The surface this binder covers on its target, a YolD-like family protein from Sporosarcina, combines a helix bearing both hydrophobic and acidic side chains with a neighboring strand-and-loop region and a short helical turn. The binder is a helical miniprotein of 92 residues.

Target sequence: MRAVPKPKVTKSYVAPPKLEEHDFVEIGEKIAESLEYGTEVEITIFFEKKHESFTGVIREADAQVGQLTLFTDAFNSMKINIMSIVGIK

Starting binder: QSAIDIIERYLFRYFKNRRIRRILRRVLRRFAHIFERVSPKTITVVIIKLMFRFRYIAILLENGEISEEEAEEKLEEIAEELLEWLKEEAHQ

The predicted pose of the binder on its target:
């Protein structure tokens, strides 16, 4: 037996989320922490009226194009648009 | 190319409003000497922290909830917090 280790994707069709000041502060701080110290984070993006979440470690940030590289494991990564991020844990 | 020019250029990719750019430029240049001592990795972290914090202030300004003077004051507070963080990272 084992749980399927699929990425958990939660989708809901909603209006764009309203973020409070603490949300913006936390997002910036958590990204910085992961980038500096390799801590694992769960990033939630809002794209095309959907929320999606991805878990990994931020290894690279390209501020010029506005993207983060999130490593979901040692050999797999994905690019995340910084401005699409609406939550982070 | 100076660290402040780099930070300004990157942030201007995300903030297109002229009022916001003017405030951002004014605040960044006031603290320019601090940014000259930071590494490229630290510059990236600074850009990320400023991007999210300034994004909130930009929303308030664009919605008319705060004035330009209030937005500048808030950005100055953020810059002072960042200065404190940078002192710890730079060990000086």

All structures and binding outcomes here are computed predictions, not assay measurements. Each design modifies the parent sequence, the best one so far. Substituted residues always belong to the binder, and the partners they touch belong to the target.

The first design is Val45Ile + Arg53Leu + Tyr56Ser. In the parent, Val45 touches target Glu36, Arg53 touches Val25, and Tyr56 lies against Glu20, Glu21 and Phe24. As modeled, these substitutions appear to impair binding severely. No reliable complex emerges, perhaps because serine cannot cover the surface the ring did.

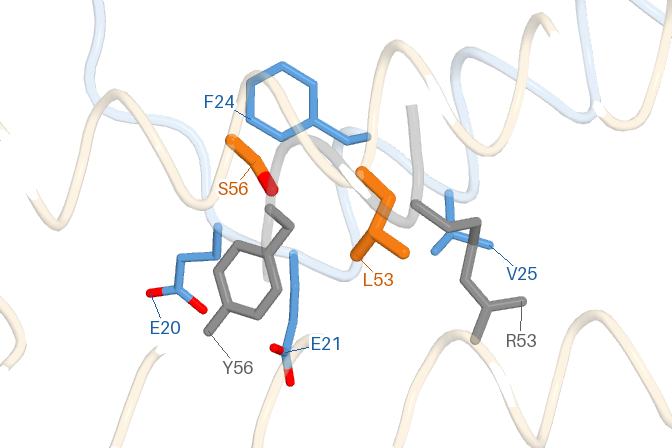
Tyr56Ser and Arg53Leu near target Glu20, Glu21, Phe24 and Val25, with old side chains gray, new ones orange and target residues blue. In every panel, a dashed line is a polar contact in that particular model; the text counts only contacts that most of the models share.

Arg53Lys + Tyr56Asp alters two of the same residues along the target helix. Relative to the parent, it seems to strongly disfavor predicted complex formation. The binder again finds no settled position; aspartate plausibly loses the ring's coverage while bringing negative charge toward target glutamates.

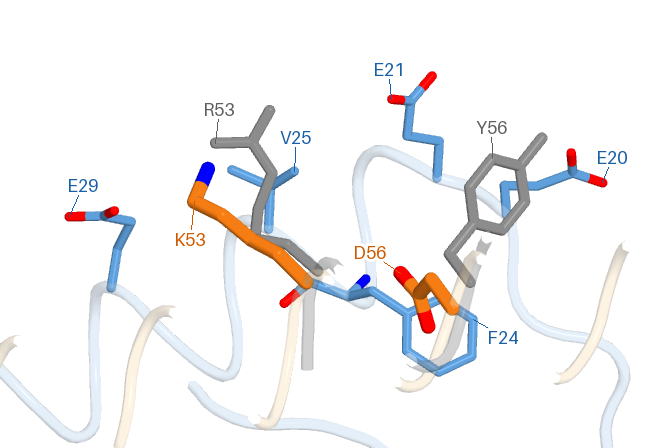
Tyr56Asp and Arg53Lys, laid onto the parent's pose, near target Glu20, Glu21, Phe24, Val25 and Glu29.

Arg9Gly + Tyr10Val changes the binder's first helix, where Arg9 has no steady partner and Tyr10 touches target Ala63. Following these substitutions, the binder is predicted to bind more strongly, and they are carried forward. Val10 meets both Ala63 and Gln64, while Gly9 stays clear. Smaller side chains may let this helix settle against the target loop.

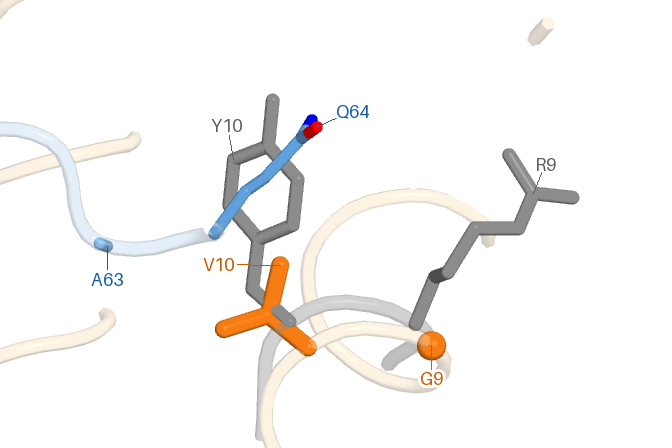
Tyr10Val and Arg9Gly beside target Ala63 and Gln64.

In Lys41Val + Lys49Arg + Arg53Lys, the outgoing Lys41 hydrogen-bonds to the target's Leu35 backbone, Lys49 forms a salt bridge with Glu29, and Arg53 touches Val25. According to the prediction, this variant binds far worse than the parent. Arg49 and Lys53 preserve the old contacts, but Val41 loses Leu35. That loss could matter, though the conservative exchanges cannot be cleared.

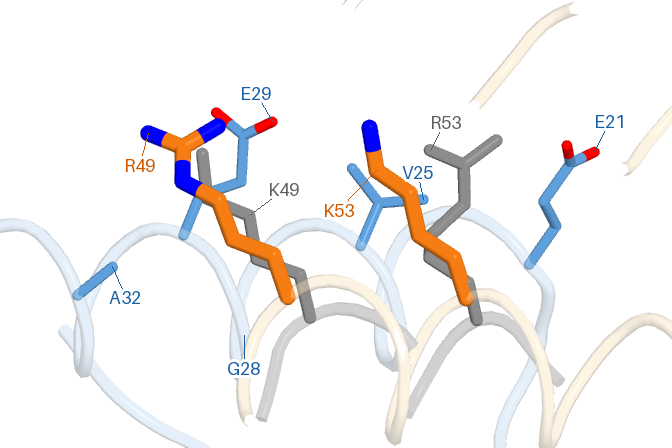
Lys49Arg and Arg53Lys near target Glu21, Val25, Gly28, Glu29 and Ala32.

Next comes Tyr14Ile + Phe15Tyr + Ile59Leu. Tyr14 touches target Met83 and hydrogen-bonds to the Ala63 and Gly66 backbones, Phe15 has no regular partner, and Ile59 touches Phe24. With these installed, the design is expected to be a roughly equivalent binder, so the parent stays. Ile14 keeps only Met83, Tyr15 grazes it, and Leu59 leaves Phe24. A new hydrogen bond from binder Arg55 to the Ile85 backbone may offset the losses.

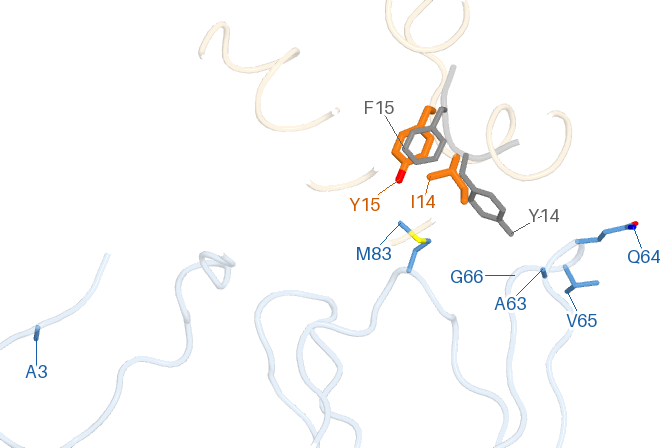
Tyr14Ile and Phe15Tyr with target Ala3, Ala63, Gln64, Val65, Gly66 and Met83.

Tyr14Phe + Phe52Asn + Glu73Arg removes the hydroxyl of Tyr14, changes the noncontacting Glu73, and replaces a ring lying among target Phe24, Ile27, Gly28, Ile31 and Ile82. This variant is a stronger predicted binder and becomes the parent. Phe14 meets Val65, Gly66 and Met83, while Asn52 retains only Ile27 and Gly28. Elsewhere in the binder, Phe15 reaches Met83, Arg55 bonds to the Ile85 backbone, and Lys41 releases Leu35. Better seating around Met83 may outweigh the lost hydrophobic contact.

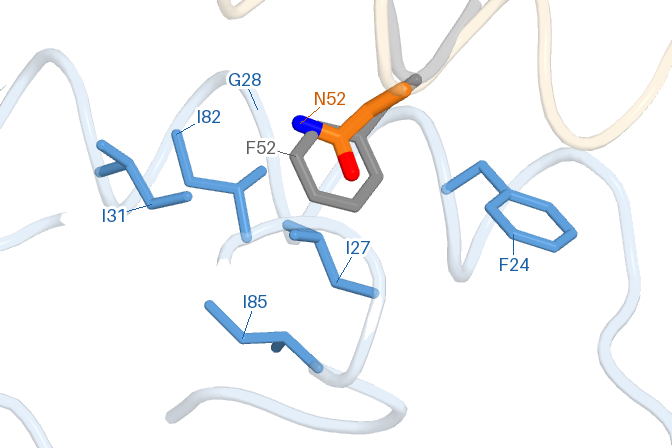
Phe52Asn among target Phe24, Ile27, Gly28, Ile31, Ile82 and Ile85.

Val10Tyr + Phe14Leu + Lys49Leu replaces the valine against target Gln64, the ring beside Met83, and the lysine paired with Glu29. In the model, binding appears greatly impaired. Tyr10 touches more of the loop, but Leu14 keeps only Gly66, and Leu49 lies against Gly28 and Glu29 without a charge to pair. Any of the three could be responsible.

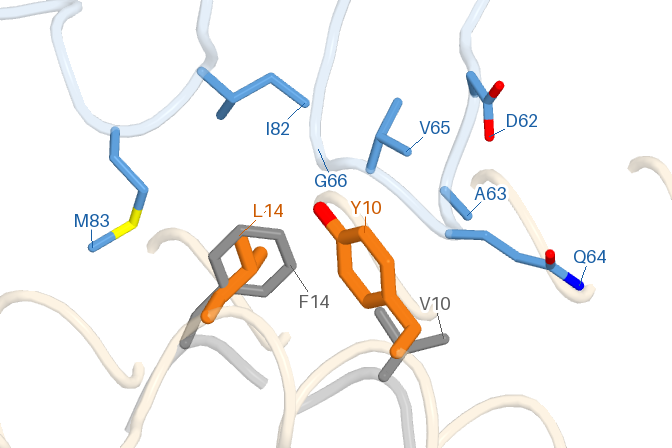
Val10Tyr and Phe14Leu near target residues 62 to 66, Ile82 and Met83.

Val10Tyr + Phe31His + Glu89Lys combines the same change beside target Gln64 with two at positions lacking steady contact. Compared with the parent, predicted complex formation seems heavily disfavored. Tyr10 meets Ala63 and Gln64, and Lys89 pairs with Glu36, but binder Phe15 loses Met83 and Arg55 loses Ile85. The bulky ring may shift the binder off these partners.

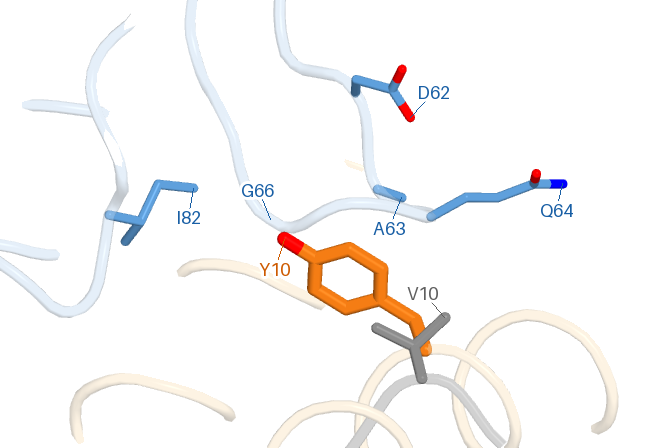
Val10Tyr near target Asp62, Ala63, Gln64, Gly66 and Ile82.

Arg13Gln + Arg55Phe exchanges two arginines. Arg13 hydrogen-bonds to the target's Gln64 backbone, while Arg55 lies against Phe24 and Met83 and bonds to the Met83 and Ile85 backbones. Afterward, the binder is predicted to bind much more weakly. Its placement becomes uncertain, plausibly because phenylalanine cannot donate side-chain hydrogen bonds and glutamine has less reach.

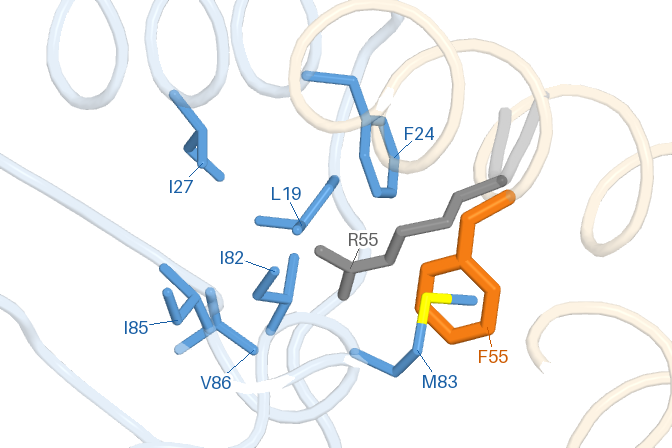
Arg55Phe near target Leu19, Phe24, Ile27, Ile82, Met83, Ile85 and Val86.

In Val10Tyr + Val38Ala + Val45Gln, the outgoing valines respectively touch target Gln64, make no steady contact, and brush Ala32 and Leu35. The prediction has this variant binding far worse than the parent. Tyr10 adds Ala63, and Gln45 hydrogen-bonds to Glu36, so lost contacts do not explain the result. The recurring tyrosine is suspect, although it is never tested alone.

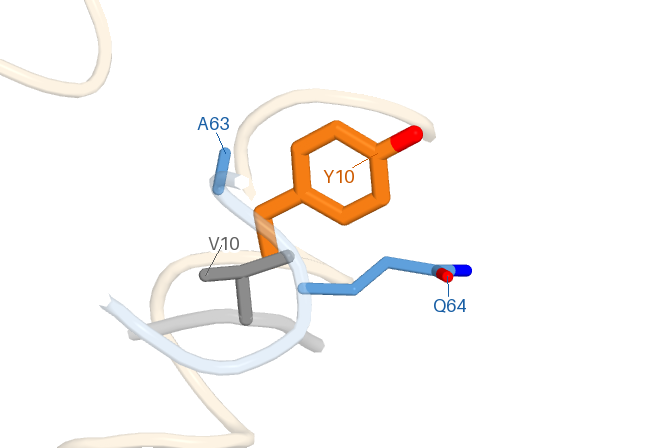
Val10Tyr beside target Ala63 and Gln64.

Phe14Ile + Thr44Val + Asn52Pro alters the ring against target Val65, Gly66 and Met83, a threonine grazing Ala61 and Ala63, and the asparagine against Ile27 and Gly28. With these in place, the design is expected to be a greatly inferior binder. No dependable arrangement is found. Proline lacks the amide hydrogen a helix needs and probably distorts the binder's main contact helix.

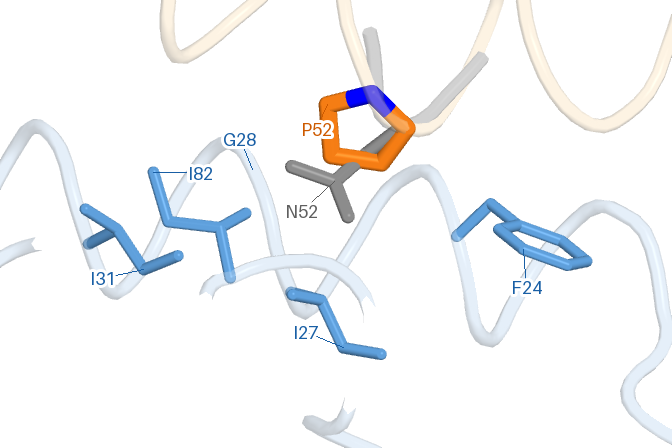
Asn52Pro near target Phe24, Ile27, Gly28, Ile31 and Ile82.

Ile59Gln + Glu84Ala changes one residue touching target Phe24 and another away from the interface. The variant is computed to be about as effective a binder as the parent, which is retained. Gln59 trades Phe24 for contact with Lys18 and a hydrogen bond to the Leu19 backbone, suggesting that this edge accepts either chemistry.

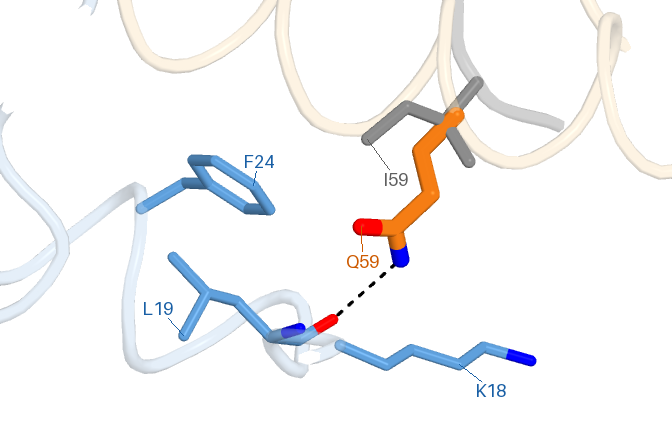
Ile59Gln with target Lys18, Leu19 and Phe24.

In Phe15Gly + Met51Asp + Glu88Arg, Phe15 starts against target Met83, Met51 against Ile82 and Met83, and Glu88 without a partner. As modeled, the substitutions appear to enhance binding, and this becomes the parent. None of the new residues holds a steady contact, and binder Val10 and Phe14 lose their loop contacts. However, binder Arg13 gains Gly66 and a bond to the Ala63 backbone, and Gln1 bonds to Gln64. Removing bulk may let the binder reseat.

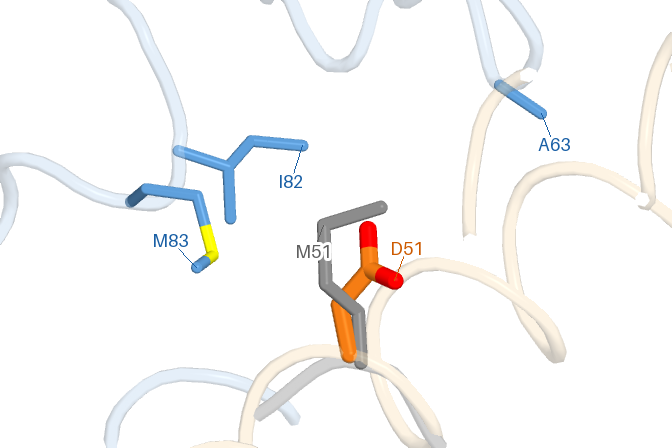
Met51Asp near target Ala63, Ile82 and Met83.

Arg13Leu + Val46Ala + Asn52Phe replaces the arginine bonded to the target's Ala63 and Gln64 backbones, a noncontacting valine, and the asparagine against Phe24, Ile27 and Gly28. Relative to the parent, it seems to sharply disfavor predicted association. Phe52 regains Ile31 and Ile82, but Leu13 holds nothing steadily and binder Phe14 loses Met83. Added hydrophobic contact apparently cannot compensate.

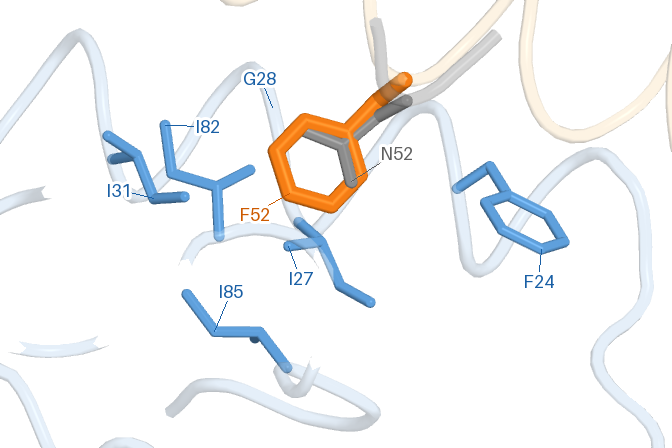
Asn52Phe among target Phe24, Ile27, Gly28, Ile31, Ile82 and Ile85.

Asp5Pro + Gly9Ser + Arg13Lys changes two residues that skim target Gln64, along with that same backbone-binding arginine. Following these substitutions, predicted binding is weaker. Pro5 makes no steady contact, and Ser9 touches Gln64. Lys13 keeps Met83 and the Ala63 bond but loses the Gln64 bond, so lysine may only partly replace arginine's branched donor group; proline may also disturb the helix.

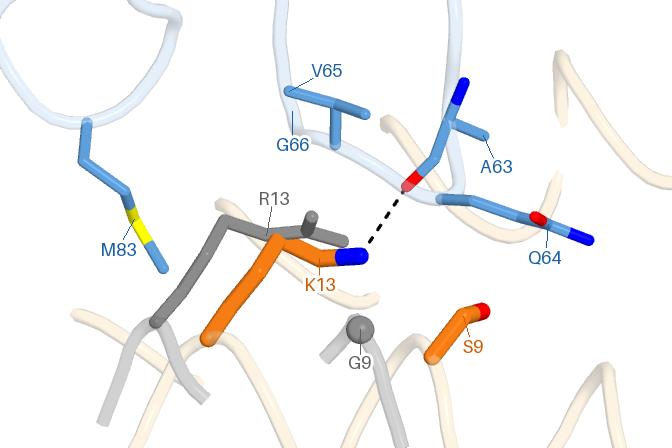
Arg13Lys and Gly9Ser with target Ala63, Gln64, Val65, Gly66 and Met83.

In Gln1Trp + Lys49Pro + Arg53Pro, Gln1 starts hydrogen-bonded to target Gln64, while Lys49 and Arg53 form salt bridges with Glu29 and Glu21. By the prediction, this variant binds far worse than the parent. No credible complex forms, probably because the prolines both remove the charge pairs and disrupt the helix.

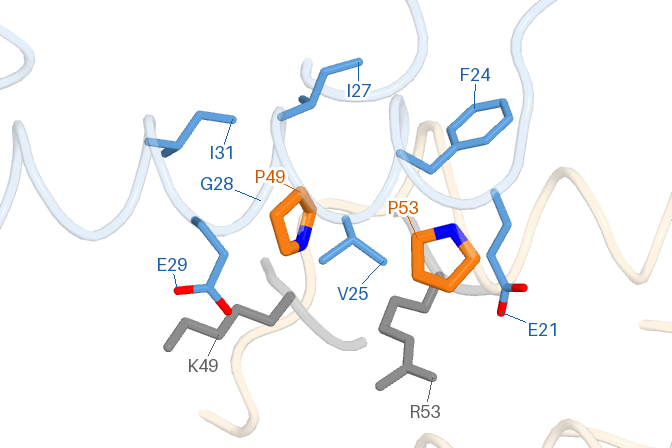
Lys49Pro and Arg53Pro, laid onto the parent's pose, near target Glu21, Phe24, Val25, Ile27, Gly28, Glu29 and Ile31.

The best design carries Arg9Gly + Tyr10Val + Tyr14Phe + Phe15Gly + Met51Asp + Phe52Asn + Glu73Arg + Glu88Arg. Its interface is confidently modeled, and its predicted binding is far better than at the start.

Final binder: QSAIDIIEGVLFRFGKNRRIRRILRRVLRRFAHIFERVSPKTITVVIIKLDNRFRYIAILLENGEISEEEAERKLEEIAEELLEWLKREAHQ

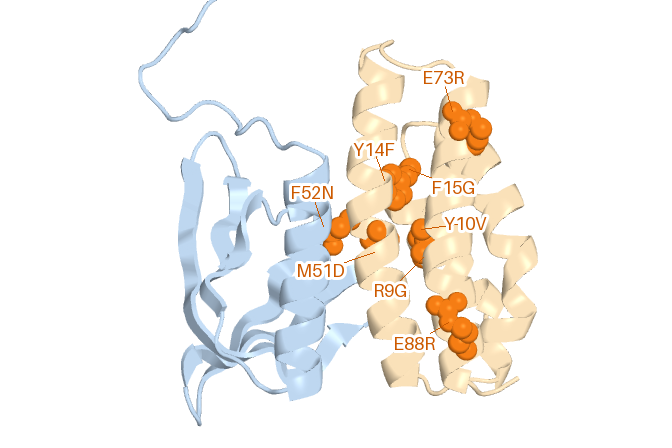
The whole final complex, with the target pale blue, the binder pale orange, and side chains that differ from the start as orange spheres.

Because substitutions always come in groups, individual preferences remain inferences. The predictions favor arginines at binder positions 13 and 55, hydrogen-bonding to the target backbone at Ala63 and Gln64 and at Ile82, Met83 and Ile85. Along the target helix, they favor Lys49 and Arg53 opposite Glu29 and Glu21, with aromatic Tyr56 against Phe24. Hydrophobic support comes from binder Phe14 on Met83, Ile47 on Ala63, and Ile48 on Ile31 and Ile82. Smaller side chains at binder positions 9, 10, 15, 51 and 52 accompany the gains, while position 59 is tolerant. The predictions argue against tyrosine at 10, small polar residues at 56, replacing the interface arginines, and proline in the contact helices.